# Side-chain changes in a minibinder against carnitine operon protein CaiE

The target is carnitine operon protein CaiE from Peptoniphilus ivorii.

Target sequence: MKQYSESITIKGDAKIDESAVLDEHVTIDATEGAVFIEGGAHIEKGTEILGAAGATTKIGAYAHIGEHARIRGSQIGAYATVKDEVMTGHEVYVGDYSIVEAKTVLNDTAKVPSRAVASGSPFSIVRGLTQEELDEADGRRC

Starting minibinder sequence: GSEEDYRMLLDFALSRGFSEKEARLMAKRGIYLIRIGAFKSAEQIIKFLEDNPDSLLDKNFRFHQ

Nothing here is measured: both the structures and the effects on binding are computational predictions.

## Glutamate in place of Tyr32, aspartate in place of Phe63

This candidate shows improved predicted binding to CaiE. In the binder's second helix, Tyr32 hydrogen-bonds to target Thr109 and rests against target Lys111. Glu32 gives up Thr109 but stays against the lysine and forms a salt bridge with it. Loop position 63 has no lasting target contact before or after.

Nearby, binder Ile36 shifts from target Phe123 to Ala110, binder His64 gains a hydrogen bond to Lys111, and binder Ser55 loses one to target Arg115. Charge pairing is a plausible source of the gain, but neither change is tested alone. Both go into the parent sequence, the design on which the next candidate is built.

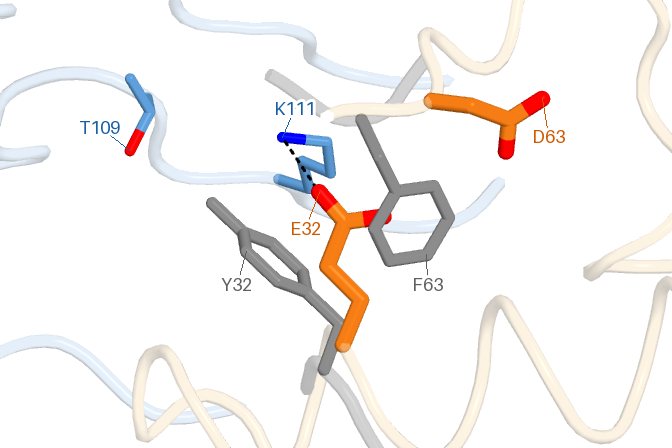
Glutamate in place of Tyr32 and aspartate in place of Phe63, with old side chains gray, new ones orange, and target Thr109 and Lys111 blue. The close-ups each come from a single predicted structure, whose polar contacts are dashed; the description keeps to bonds found in a majority of the models.

## Tryptophan in place of Gly37, isoleucine in place of Phe48

This pair sharply weakens predicted affinity. Binder Gly37 is a loop residue that grazes target Phe123 and Ser124, while Phe48, in the binder's third helix, lies across target Pro113, Arg115, Ala116 and Gly128. The candidate has no reliable bound structure, so crowding at 37 and loss of the broad ring at 48 are only possible explanations. The parent sequence stays.

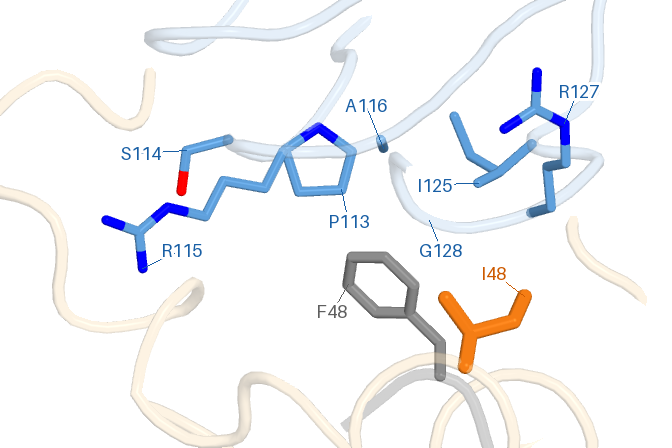
Isoleucine in place of Phe48, overlaid on the parent's pose, with target residues including Pro113, Arg115 and Ala116.

## Valine in place of Ala38, lysine in place of Arg62

Relative to the parent sequence, these changes greatly weaken the modelled association. Binder Ala38 sits against target Phe123 and makes a backbone-to-backbone hydrogen bond with target Ile125. Binder Arg62, also in a loop, only skims target Gln75 and Lys111. No dependable complex emerges. A branched side chain might disturb the close backbone pairing, though the lysine could contribute too. Neither change is kept.

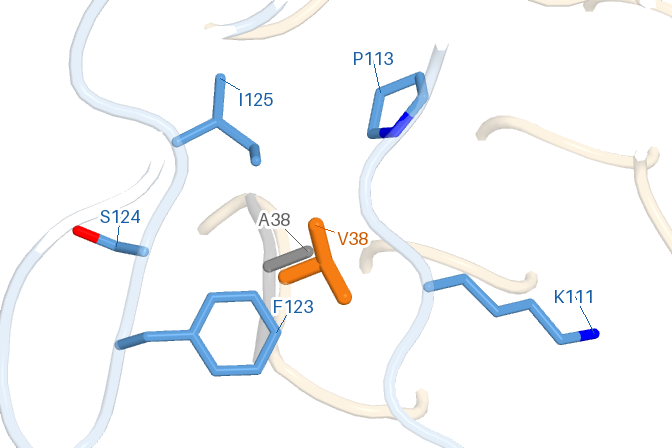
Valine in place of Ala38, near target Phe123, Ser124 and Ile125.

## Phenylalanine in place of Asn60

With this change, predicted affinity moves steeply downward. Binder Asn60 only brushes target Tyr93, and the candidate cannot be placed on the target with confidence. So light a contact does not explain the loss; perhaps the loop depends on asparagine for its shape. Asn60 stays.

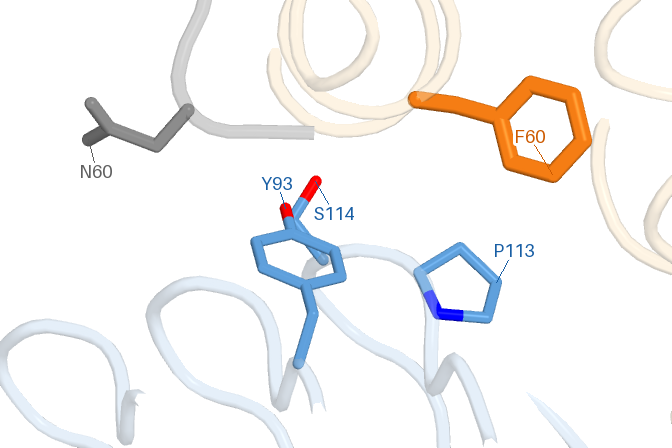
Phenylalanine in place of Asn60, overlaid on the parent's pose, with target Tyr93, Pro113 and Ser114.

## Isoleucine in place of Glu32, phenylalanine in place of Ile36

This candidate shows greatly reduced predicted binding. The two binder residues are a helical turn apart, with Glu32 salt-bridged to target Lys111 and Ile36 nestled against target Ala110 and Lys111. The new contacts are uncertain, but isoleucine cannot pair with a charge, and phenylalanine may fit poorly in the space Ile36 fills. Both changes are dropped.

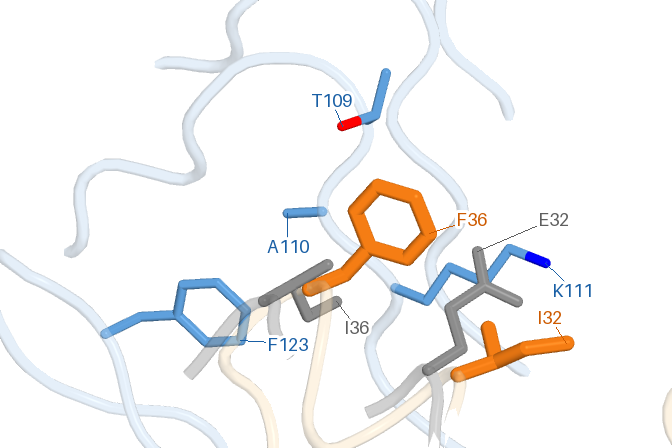
Isoleucine in place of Glu32 and phenylalanine in place of Ile36, with target Thr109, Ala110, Lys111 and Phe123.

## Aspartate in place of Phe48

This single change severely weakens predicted affinity. The binder loses the ring that covers the target patch around Pro113 and Ala116, and no trustworthy binding mode remains. Target Arg115 might look like a partner for an acid, but the result suggests that nonpolar coverage matters more here. The parent sequence keeps Phe48.

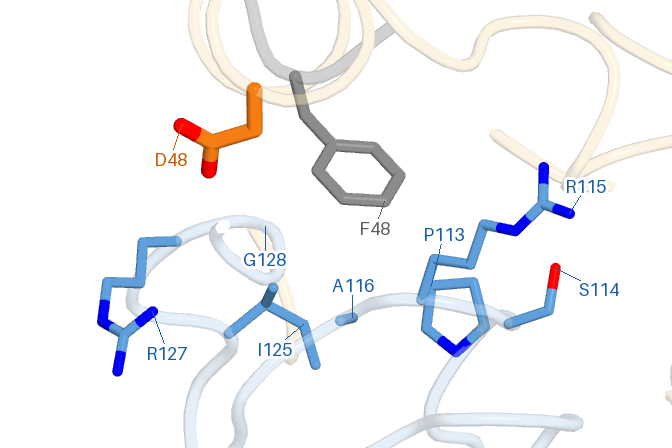
Aspartate in place of Phe48, overlaid on the parent's pose, with target residues including Pro113, Arg115 and Arg127.

## Leucine in place of Gln44

Compared with the parent sequence, leucine here weakens the computed association by a wide margin. Gln44, in the binder's third helix, makes only glancing contact with target Ile125, and the candidate has no well-defined bound position. The contacts leave this result unexplained, and the change is discarded.

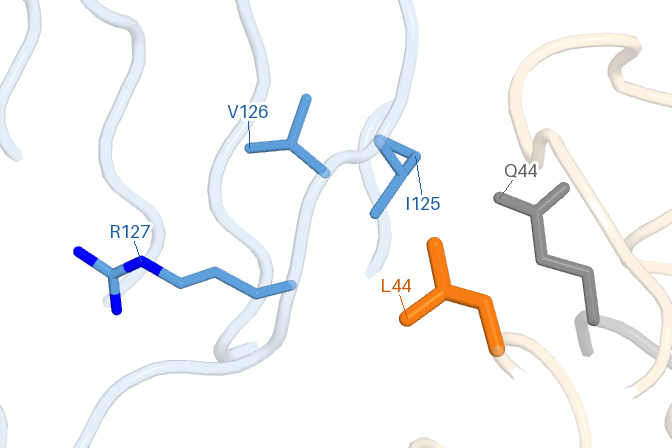
Leucine in place of Gln44, with target Ile125, Val126 and Arg127.

## Threonine in place of Ser41, glycine in place of Arg62

Under these changes, predicted affinity moves upward. Binder loop position 41 has no persistent target contact with either side chain. Binder Arg62 skims target Gln75 and Lys111, whereas Gly62 skims only the lysine. Binder Phe39 also loses its contact with target Pro113.

No new contact accounts for the gain. Removing a positive charge near Lys111 may help, or threonine may favor the binder's own fold. Both changes join the parent sequence.

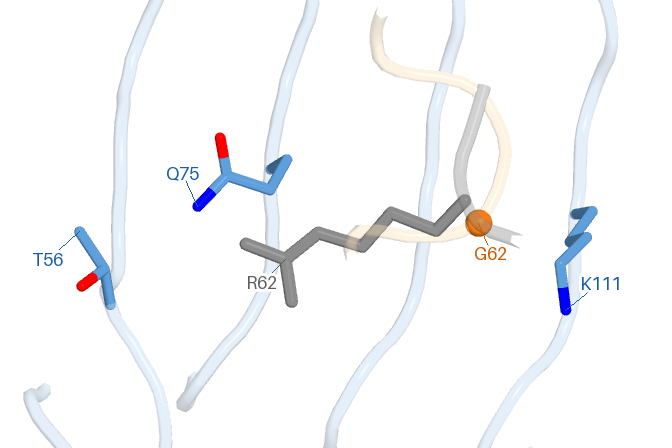
Glycine in place of Arg62, with target Thr56, Gln75 and Lys111.

## Arginine in place of Ile36, aspartate in place of Phe39

This candidate shows much poorer predicted binding. Binder Ile36 lies against target Ala110 and Lys111, and binder Phe39, in the following loop, against target Ile125. With charges at both positions, no convincing complex is predicted. Arginine could repel Lys111, and aspartate would be costly to bury against an isoleucine, but their effects cannot be separated. Neither is carried forward.

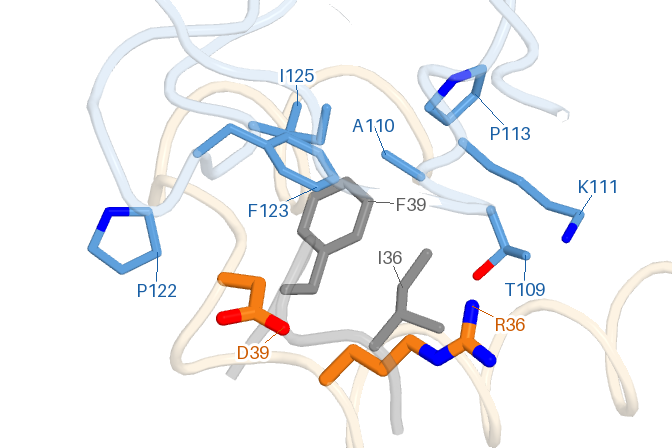
Arginine in place of Ile36 and aspartate in place of Phe39, overlaid on the parent's pose, near target Ala110, Lys111 and Ile125.

## Tyrosine in place of Phe48, leucine in place of Phe61

Together these substantially weaken expected affinity. Binder Tyr48 still covers target Pro113, Ala116 and Gly128, but it loses Arg115 and hydrogen-bonds to the backbone of target Ser114. Binder Ser55 meanwhile loses its hydrogen bonds to that serine, and binder Glu32 no longer rests against target Lys111. In the binder's loop, Leu61 keeps the same target partners as Phe61, Tyr93 and Lys111.

The added hydroxyl may displace Ser55, so that a new hydrogen bond comes at the expense of existing ones. Leucine may also fill its site less well than a ring does. The parent sequence is unchanged.

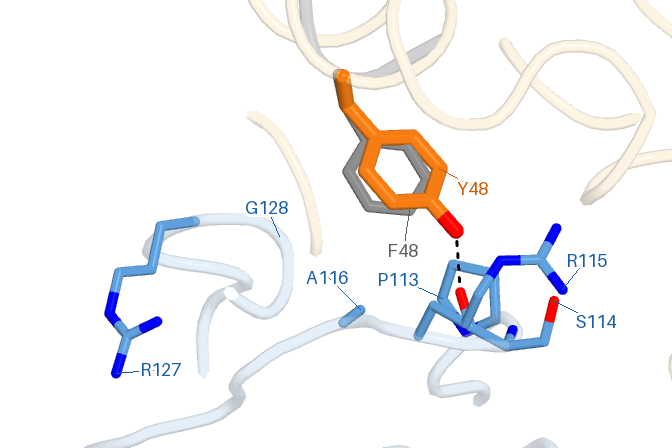
Tyrosine in place of Phe48, near target Pro113, Ser114, Arg115 and Ala116.

## Valine in place of Gly37, arginine in place of Phe48

Relative to the parent sequence, this pair strongly weakens the predicted association. The bound arrangement is uncertain. Arginine would replace the binder's ring with a positive charge beside target Arg115, and valine may strain the glycine-containing loop beside target Phe123 and Ser124. Gly37 is again changed together with Phe48, so its own importance is unclear. Both changes are set aside.

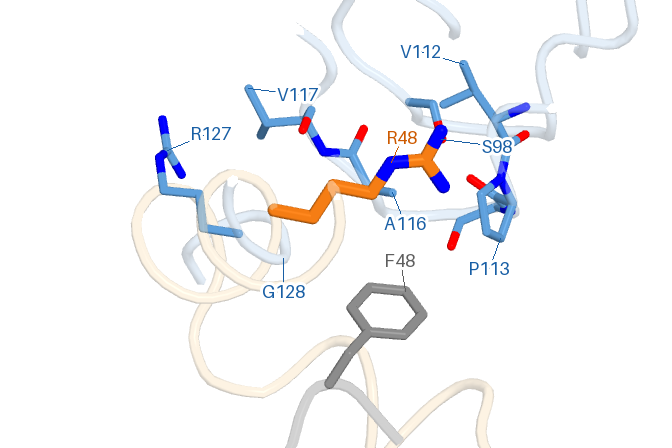
Arginine in place of Phe48, overlaid on the parent's pose, near target Pro113, Ala116 and Arg127.

## Proline in place of Asn60

With proline here, computed affinity falls a long way. In the current parent, binder Asn60 leans on target Tyr93, while Pro60 only just reaches target Asp96. Binder Asp58 loses its hydrogen bond to Tyr93, and binder Phe61 moves from Tyr93 to target Pro113. The salt bridge to target Arg115 passes from binder Asp54 to Asp58, which also meets target Ser114.

Proline's restricted backbone appears to reshape the loop and draw it off Tyr93. As with phenylalanine, the loop's shape may be what suffers. Asn60 is retained.

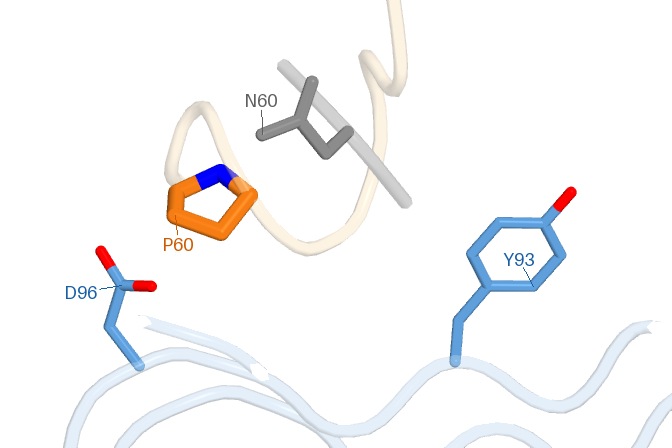
Proline in place of Asn60, with target Tyr93 and Asp96.

## Glutamate in place of Ala38

This candidate shows sharply reduced predicted binding. Binder Glu38 keeps alanine's contact with target Phe123 and its backbone bond to target Ile125. It also reaches target Lys111, pressing against it and hydrogen-bonding to its backbone. However, binder Glu32 and Leu33 both lose that lysine, salt bridge included, while binder Phe61 picks up target Pro113.

The longer side chain seems to intrude on a site that its neighbors already serve well. The parent sequence keeps alanine.

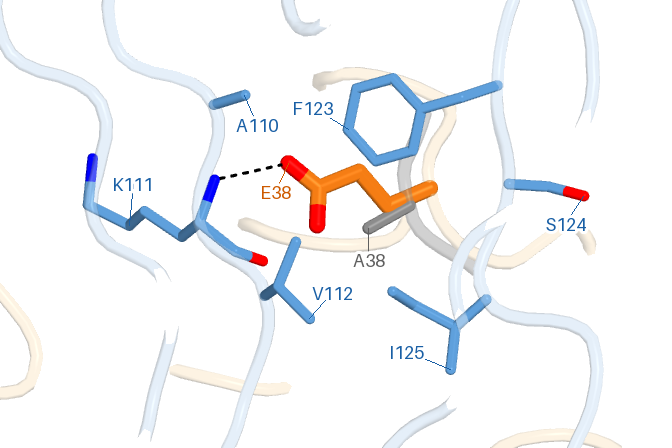
Glutamate in place of Ala38, near target Lys111, Phe123 and Ile125.

## Phenylalanine in place of Ile36, tryptophan in place of Phe39

These changes weaken predicted affinity, though less severely than the previous one. Binder Phe36 keeps target Ala110 and trades Lys111 for Thr109 and Phe123. Binder Trp39 stays on target Ile125, adds a hydrogen bond to its backbone and reaches target Pro113. Binder Phe61 also meets Pro113, and binder Asn52 hydrogen-bonds to target Arg115.

Against these gains, binder Glu32 loses both its packing and its salt bridge with Lys111. A looser hold on that lysine may outweigh the added aromatic contact. Neither change is kept.

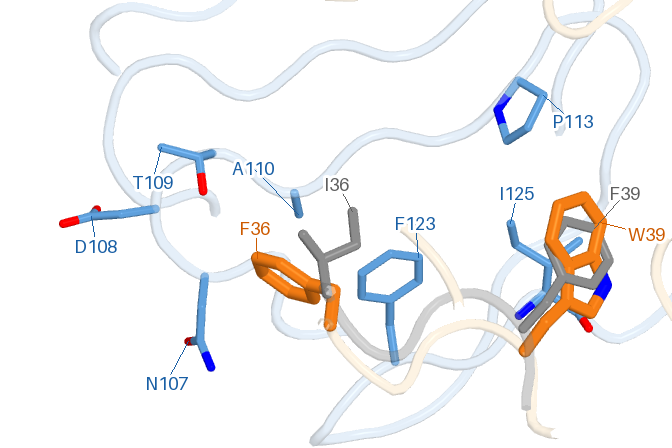
Phenylalanine in place of Ile36 and tryptophan in place of Phe39, near target Thr109, Ala110, Pro113, Phe123 and Ile125.

## Isoleucine in place of Gly62

Relative to the parent sequence, this change strengthens the modelled association. Binder Gly62 hardly reaches target Lys111, whereas Ile62 settles against target Tyr93. Further along, binder His64 gains a hydrogen bond to target Glu91 and contact with target Thr109.

A branched nonpolar side chain suits a tyrosine ring, and replacing flexible glycine may also steady the binder's tail. Here the gain belongs to a single change, and Ile62 enters the parent sequence.

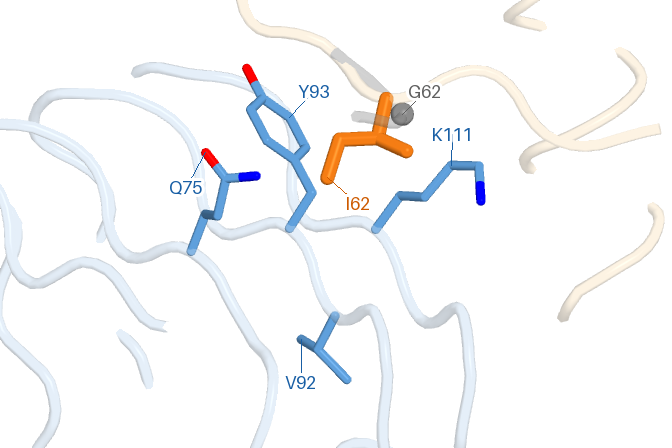
Isoleucine in place of Gly62, with target Gln75, Val92, Tyr93 and Lys111.

## Tyrosine in place of Ala38

Under this change, predicted affinity drops steeply. Binder Ala38 is tucked against target Phe123 and Ile125 while bonding to the latter's backbone, and the tyrosine candidate finds no reliable placement. Together with the valine and glutamate candidates, this suggests that anything larger than a methyl group is hard to accommodate without cost. Ala38 stays.

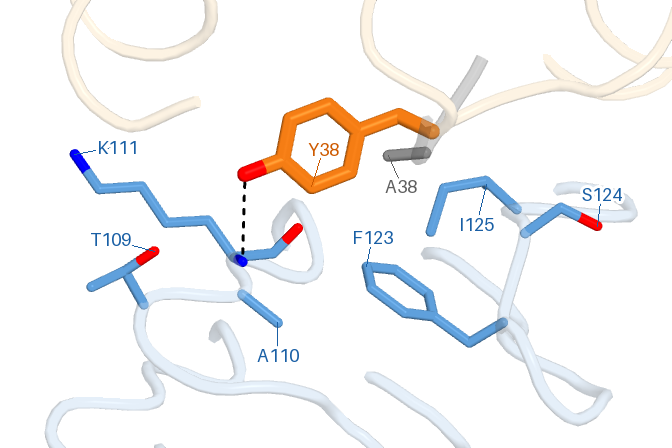
Tyrosine in place of Ala38, near target Lys111, Phe123 and Ile125.

## The resulting design and what CaiE wants from a binder

The best design is the candidate that introduces Ile62. Compared with the start, it has glutamate in place of Tyr32, threonine in place of Ser41, isoleucine in place of Arg62 and aspartate in place of Phe63. Its predicted binding is far better, and its interface is modelled with confidence.

Final sequence: GSEEDYRMLLDFALSRGFSEKEARLMAKRGIELIRIGAFKTAEQIIKFLEDNPDSLLDKNFIDHQ

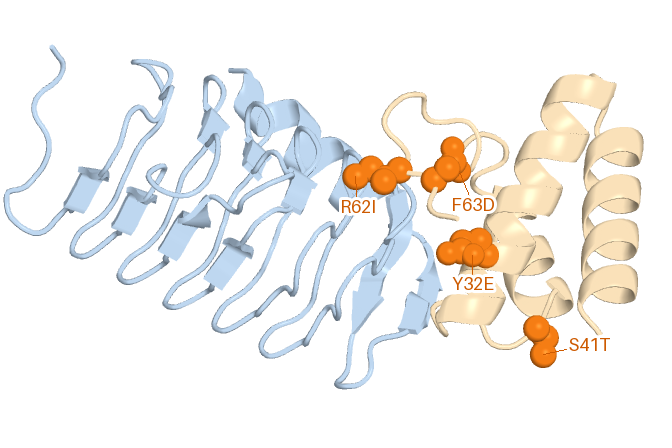
The whole final complex, with the target pale blue, the binder pale orange and the side chains that differ from the start shown as orange spheres.

The predictions favor surrounding target Lys111 with binder Glu32, Leu33, Ile36 and Phe61, which supply an acid and several nonpolar side chains. Glu32 still lies against the lysine in the final model, although the salt bridge is not evident there. The target patch around Pro113 and Ala116 is best served by phenylalanine at binder position 48. Beside it, binder Asp54 pairs with target Arg115, and binder Ser55 hydrogen-bonds to Ser114 and Arg115.

At target Phe123 and Ile125, the predictions favor a small alanine at binder position 38, paired backbone to backbone with Ile125, with binder Phe39 alongside. Target Tyr93 takes nonpolar contact from binder Phe61 and Ile62 and a hydrogen bond from Asp58, while binder His64 links target Glu91 and Lys111.

The predictions argue against enlarging binder Ala38, putting a charge at position 48, or adding contacts at the expense of those around target Lys111. Charges at binder positions 36 and 39 also fare badly as a pair. Binder Gln44 and Asn60 are best kept too: their contacts look modest, yet each replacement tried brings a large predicted loss.